# Designing an antibody Fv against a halobacterial output domain-containing protein

Target, halobacterial output domain-containing protein: MTTDETPVHHGTLPEPTNLRDTLERAGIEHLDVDEERIVVIYQQAILMVTATDGQVTATQELEIELWEAAPHSTASDPESVLTSFTDELAAATGTPR

Starting Fv, numbered sequentially along each chain: VH: EVQLLESGGGLVQPGGSLRLSCAASGFTSDDPFEAWVRQAPGKGLEWVSLLFSPINFAYYADSVKGRFTISRDNSKNTLFLQMNRLRVEDTAVYFCVRSTGDFSFIFDLWGRGTLVTVSS VL: DIQMTQSPSTLSASVGDRVTMTCRASQTVRRWVAWYQQKPGKAPKLLIYQASNLYSGIPSRFSGSGSGTEFTLTISSLQPDDVATYYCQQYRKFFTFGLGTKVEIK

This is the structural model for those sequences.
Amino acid sequence: MTTDETPVHHGTLPEPTNLRDTLERAGIEHLDVDEERIVVIYQQAILMVTATDGQVTATQELEIELWEAAPHSTASDPESVLTSFTDELAAATGTPR
Amino acid sequence: EVQLLESGGGLVQPGGSLRLSCAASGFTSDDPFEAWVRQAPGKGLEWVSLLFSPINFAYYADSVKGRFTISRDNSKNTLFLQMNRLRVEDTAVYFCVRSTGDFSFIFDLWGRGTLVTVSS
Amino acid sequence: DIQMTQSPSTLSASVGDRVTMTCRASQTVRRWVAWYQQKPGKAPKLLIYQASNLYSGIPSRFSGSGSGTEFTLTISSLQPDDVATYYCQQYRKFFTFGLGTKVEIK
């Protein structure tokens, strides 16, 4: 059955990471939802990022789900938005501060 | 103590418009999740629209997308629902709701509701 | 879209009975389920969040359990004040309410 289920990425970060601090450093707009989840605005899309092995302040395992595509998203592949965000997040984890 | 009060309901013909307001009285400072939930007479609850105020994100149920617009006036601590091209199926009590003191989508604060009747 | 299916639609019981109602999600919502109580003519009231956490001020006779796709609300000893319709809600992805279970006294 073909569905319009939201794409989901699973990611492993190189080390236990404070996700909130990392998003702040990357300048990525976000809002805490609860201890395990942060909602993120990325390229005008809405993503839900879930820490699956801990809390958003100390996690290495993530689930990233597209909640709402950007307004002109018919030209953009939902998987490419998730991949781009995942790559940018991983790069930001390596940034010292 | 925060209280929510909806207003703007009433009788309207199909194709008409109404604007609902939800004024918050009392202190609220960091309730980032506000929504409208409706209930048709004798039926269950249905979410209508969601506003994440800090990130200016609005989302809508498919049944109302393109016809309803959620917005907020921060200076008056008031949530709005602009309802256009109303249909008989939109007849319901409309509740405004908030999530307070929590980092989740749990709505622990509900208004009393305002009735919208769409009828010829 | 995640659908929430509640059963039974109506439940009749005597004061003092243990009452159980269920909610099934069409896909996993892990533990992100809330339960609400609504009395006629009133707004809903939050009872349970995260499947099993009792909200502040709610009597301890209310309890919730479950994870994944199957969830249960239990009233350990039904009181007259508990006559109401009960709704489950998933909040894993936005919100979806069940259609409700109406609880009545025989």

All structures and binding changes here are computed predictions, not measurements.

## The heavy and light CDR3 loops and their neighbours

Design 1 combines heavy F103M with light K93E. Heavy F103 lies against target D34 and shares a backbone hydrogen bond with it, while light K93 bonds to target T6 and touches W67. Predicted binding is reduced relative to the start. The methionine finds no lasting contact, and the glutamate keeps only T6. Lost packing, or added negative charge near an acidic surface, may be responsible.

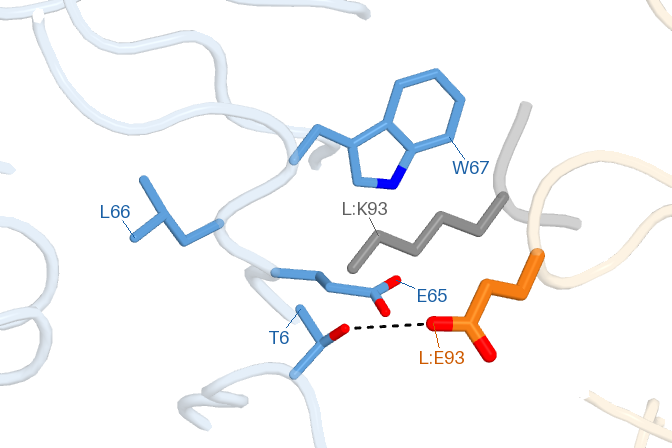
Light K93E near target T6, E65 and W67, with the old side chain gray, the new one orange and target residues blue. Dashes in these pictures mark polar contacts in a single prediction; the description keeps to bonds found in a majority of the models.

Design 2 pairs heavy F103I, beside target D34, with light R92V. Light R92 forms salt bridges with target E63 and E65, and its backbone bonds to R37. Predicted binding is greatly reduced. The complex cannot be placed reliably, so losing the salt bridges is only a plausible explanation.

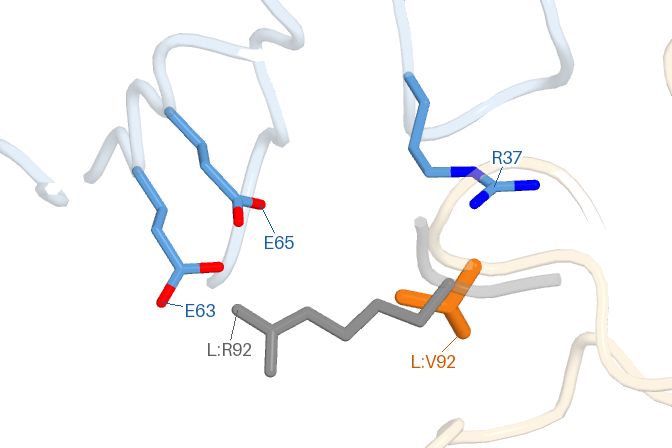
Light R92V with target R37, E63 and E65.

Design 3 makes heavy Y59F, light R30S and light K93N. The tyrosine rests on target E68, the arginine grazes T50, T52 and E63, and the lysine meets T6 and W67. Together the mutations reduce predicted binding. No dependable pose emerges to show why.

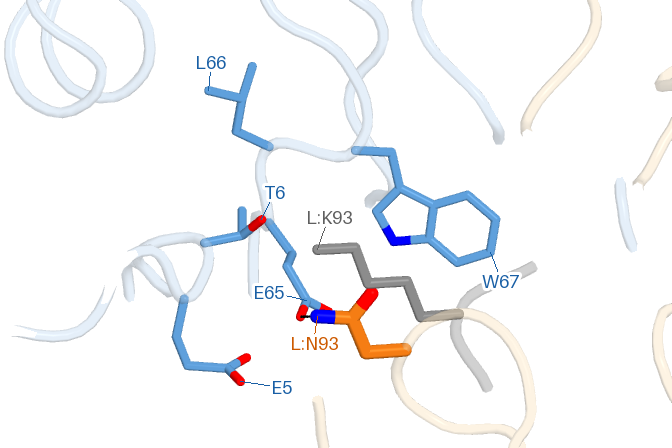
Light K93N beside target T6, E65 and W67.

Design 4 introduces heavy P54S and F103S, replacing residues that contact target L31 and D34. Predicted binding is essentially unchanged. Both serines merely brush the target, and heavy P32 and F33 lose their packing, suggesting that these contacts contribute little here.

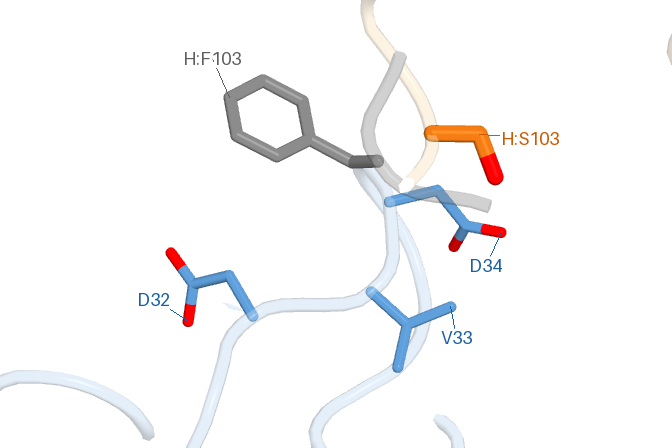
Heavy F103S with target D32, V33 and D34.

Design 5 carries heavy P54R, Y59E and F103Y, at positions touching target L31, E68 and D34, respectively. Predicted binding stays about level. The arginine retains L31, the glutamate disengages, and the tyrosine packs against target D34 and E35, hydrogen bonding to the latter. Gains and losses may cancel.

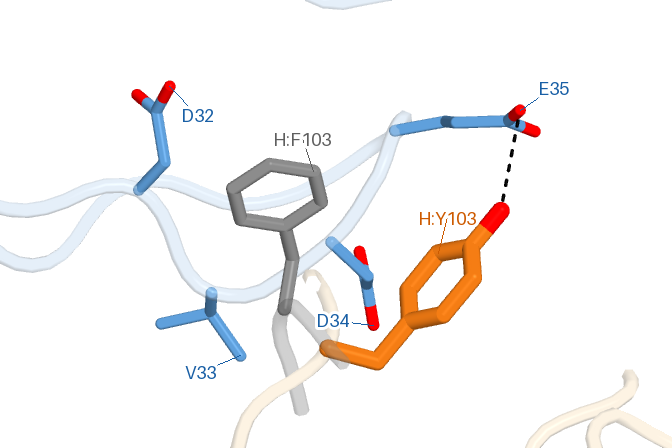
Heavy F103Y near target V33, D34 and E35.

## The light-chain loops

Design 6 makes light R92F and F94Y, replacing the partner of target E63 and E65 and a ring that rests on target W67. Predicted binding is sharply reduced. The pose is uncertain, but phenylalanine cannot form salt bridges, which may explain part of the loss.

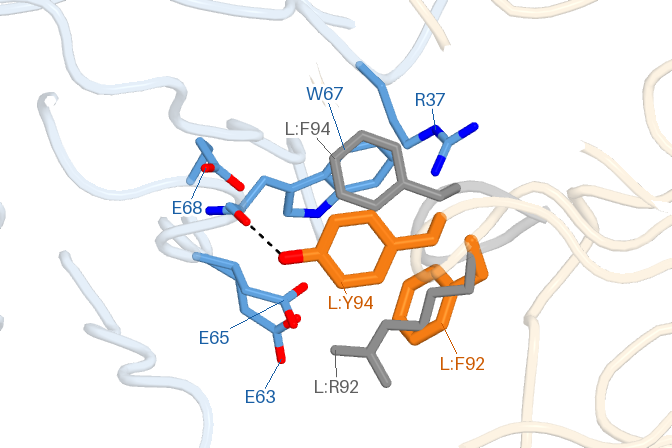
Light R92F and F94Y with target E63, E65 and W67.

Design 7 combines light R92L, K93I and F94W, in a stretch contacting target T6, R37, E63, E65 and W67. The reduction in predicted binding is large. No reliable geometry results, though removing two positive charges probably suits this acidic patch poorly.

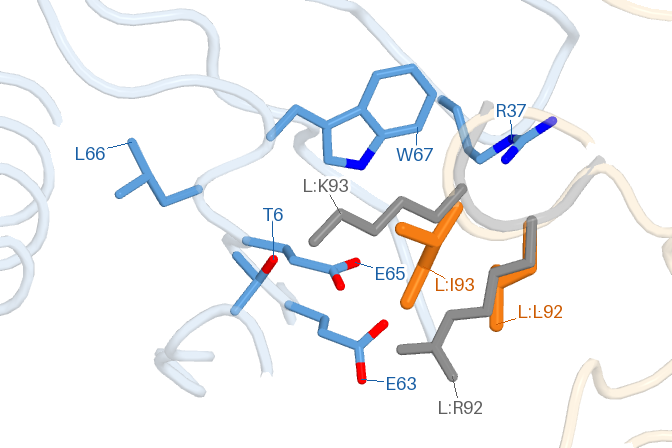
Light R92L and K93I, laid onto the earlier design's pose, near target T6, E63, E65 and W67.

Design 8 pairs light R31P with light R92S. The first arginine forms a salt bridge with target E36, the second with E63 and E65. Predicted binding is reduced. The proline holds no steady contact and the serine only skims target R37 and W67, pointing to lost charge pairing as a likely cause.

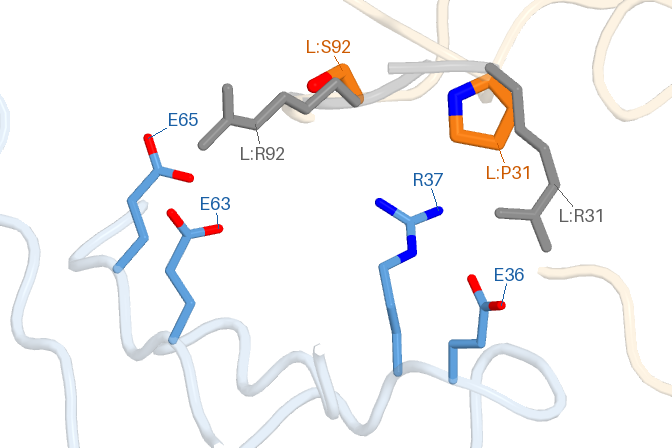
Light R92S and R31P with target E36, R37, E63 and E65.

## The heavy-chain loops around target L31 and V33

Design 9 makes heavy P54Q, heavy I55V and light Q27L. The heavy residues touch target L31 and I41, while light Q27 has no stable partner. There is no clear change in predicted binding. The new glutamine keeps L31, the valine meets target E29, L31 and I41, and the leucine stays unengaged. These positions appear tolerant.

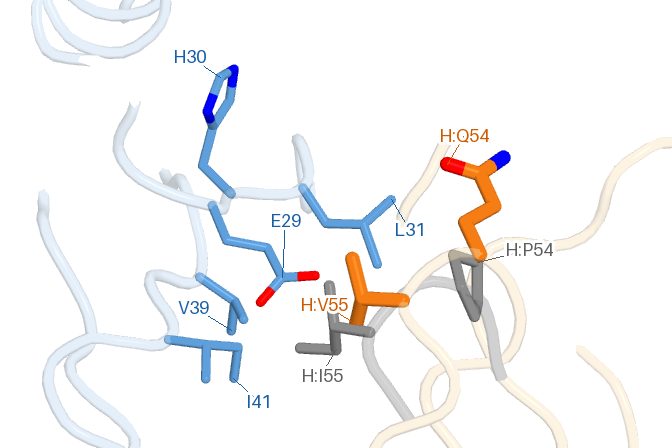
Heavy I55V and P54Q beside target E29, L31 and I41.

Design 10 introduces heavy F33D, F103R and S104T. The two rings cover target L31, V33 and D34, and the serine's backbone bonds to that of V33. Predicted binding is about unchanged, so the start remains the running best. The charged replacements make only glancing contact. The threonine keeps the backbone bond, packs against V33 and bonds to the backbone of target D32, perhaps compensating.

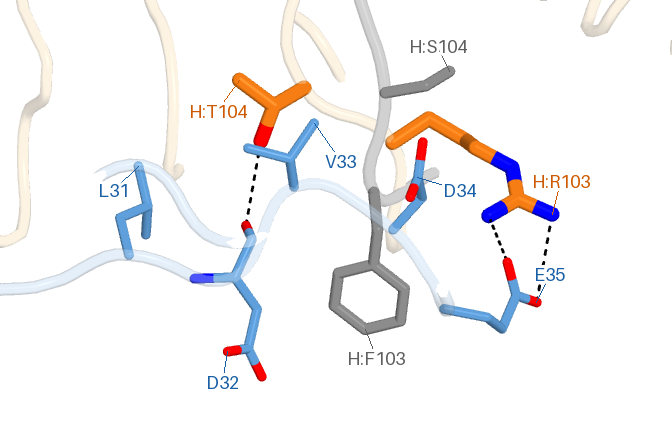
Heavy S104T and F103R with target D32, V33, D34 and E35.

## The surface around target R37 and W67

Design 11 combines heavy F52L with light Y91N and R92K. Heavy F52 rests on target V39. Both light residues bond through their backbones to target R37, and light R92 also pairs with E63 and E65. Predicted binding is improved, making this the running best. The leucine contacts target L31, the asparagine adds a second hydrogen bond to R37, and the lysine retains the E65 salt bridge. Adding a bond while preserving charge may help, although no mutation is tested alone.

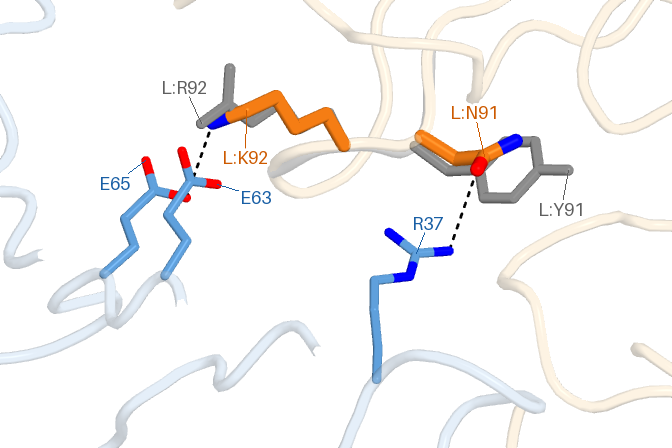
Light R92K and Y91N near target R37, E63 and E65.

Design 12 adds heavy F105I, light N91R and light K92T to design 11. The phenylalanine sits against target V33, M48 and W67, the asparagine bonds to R37, and the lysine pairs with E65. These mutations reduce predicted binding. Isoleucine reaches only V33, arginine keeps only the backbone bond, and threonine loses the salt bridge. Any of these losses could matter.

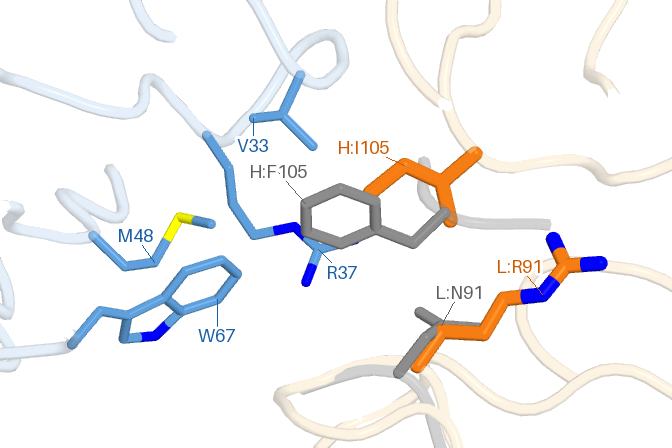
Heavy F105I and light N91R with target V33, R37, M48 and W67.

Design 13, also built on design 11, makes heavy F105W and light F94I. Both rings contact target W67, and heavy F105 also meets V33 and M48. Predicted binding is reduced. The replacements keep the same partners, so their contacts do not explain the result. Light N91 loses a hydrogen bond to target R37, possibly reflecting a shifted fit.

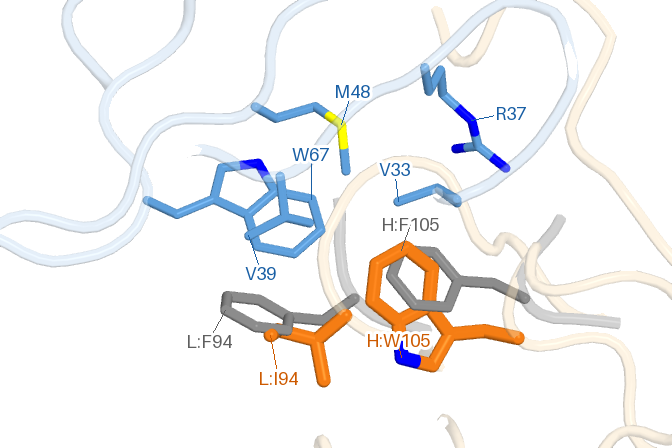
Heavy F105W and light F94I beside target V33, M48 and W67.

## The CDR1 and CDR3 loops

Design 14 pairs heavy S104G with light R30Y. In the running best, the serine only brushes target V33 and R37, and the arginine grazes T52 and E63. Predicted binding is improved, and both mutations are carried forward. Glycine restores the backbone bond to V33, while tyrosine packs against E63 and hydrogen bonds to it. A more flexible backbone, the ring's closer contact, or both may contribute.

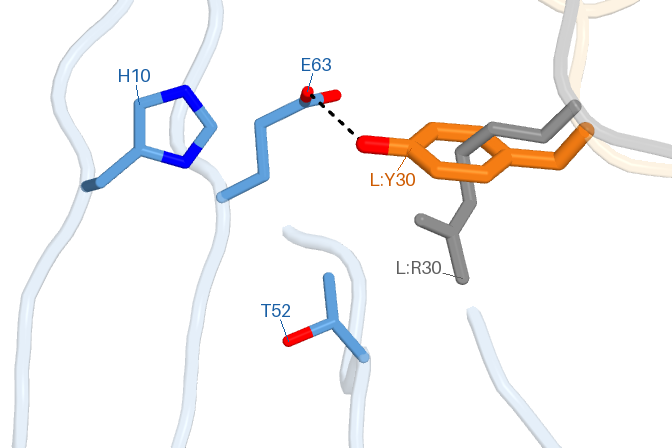
Light R30Y with target H10, T52 and E63.

Design 15 introduces heavy P54A, F103N and F105R. Heavy P54 contacts target L31, heavy F103 now only skims V33, and heavy F105 lies against V33, R37, M48 and W67. Compared with design 14, predicted binding is greatly reduced. Alanine and asparagine scarcely reach the target, arginine retains only V33, and light N91 loses a bond to R37. A charged side chain probably fits poorly in the largely hydrophobic site of heavy F105.

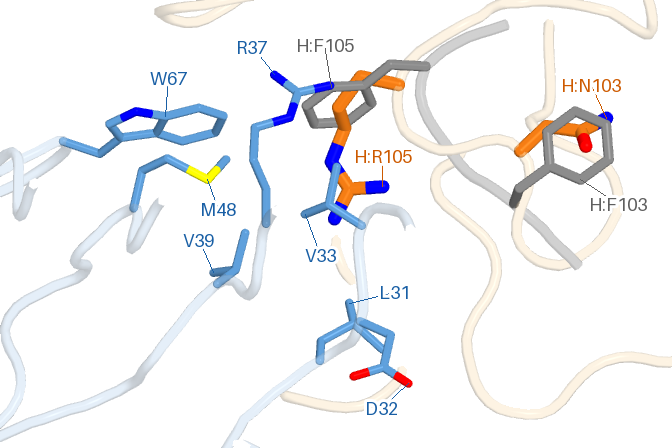
Heavy F105R and F103N near target V33, R37, M48 and W67.

Design 16 makes heavy P32L, light W32F and light K93N in design 14. There the proline has no lasting contact, the tryptophan touches target E36 and R37, and the lysine meets T6 and E65. Predicted binding is improved, and all three mutations are kept. Leucine packs against target L31 and V33, phenylalanine adds T50, and asparagine bonds to E65. Better hydrophobic coverage is a plausible reason. Light K93N also appears in design 3, with the opposite outcome, so its own effect is unresolved.

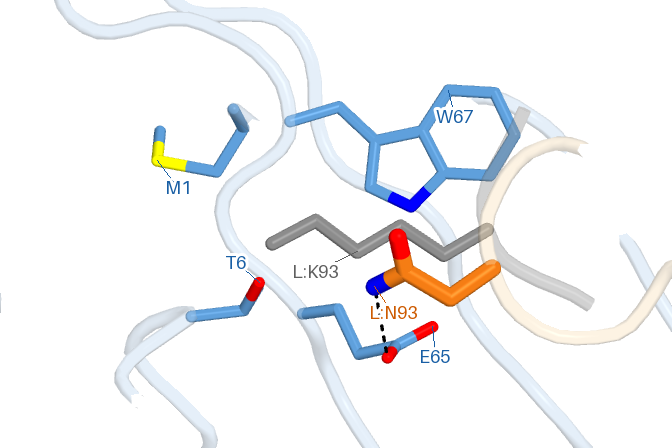
Light K93N with target M1, T6, E65 and W67.

## The whole interface

Design 16 is the overall best, with predicted binding greatly improved over the start. It carries heavy P32L, F52L and S104G, and light R30Y, W32F, Y91N, R92K and K93N.

Final Fv: VH: EVQLLESGGGLVQPGGSLRLSCAASGFTSDDLFEAWVRQAPGKGLEWVSLLLSPINFAYYADSVKGRFTISRDNSKNTLFLQMNRLRVEDTAVYFCVRSTGDFGFIFDLWGRGTLVTVSS VL: DIQMTQSPSTLSASVGDRVTMTCRASQTVYRFVAWYQQKPGKAPKLLIYQASNLYSGIPSRFSGSGSGTEFTLTISSLQPDDVATYYCQQNKNFFTFGLGTKVEIK

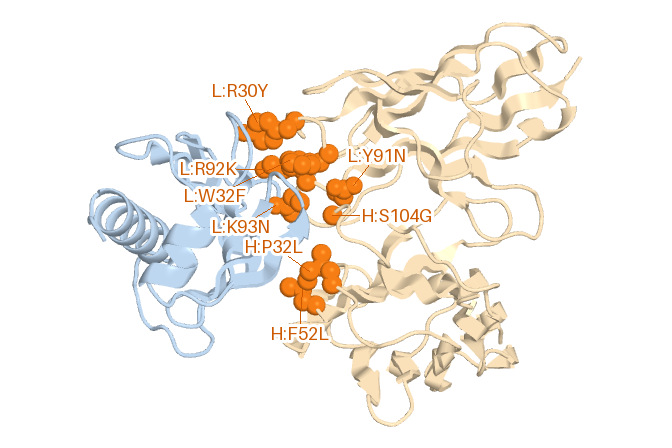
The final complex, with the target pale blue, the binder pale orange and side chains that differ from the start as orange spheres.

Because the mutations always come in groups, individual preferences remain inferences. The predictions most consistently favor arginine or lysine at light 92, facing target E63 and E65, and phenylalanine at heavy 105, against target V33, M48 and W67. They also favor retaining light F94 on target W67 and light R31 opposite target E36.

Around these anchors, the favored combination has leucine at heavy 32 over target L31 and V33, and glycine at heavy 104 bonding to the V33 backbone. Asparagines at light 91 and 93 bond to target R37 and E65, while light Y30 and F32 cover target E63 and R37. Heavy 54 and 103 appear to accept varied side chains.

The predictions argue against removing the positive charge at light 92, exchanging light F94, or replacing heavy F105 with a smaller, larger or, especially, positively charged side chain.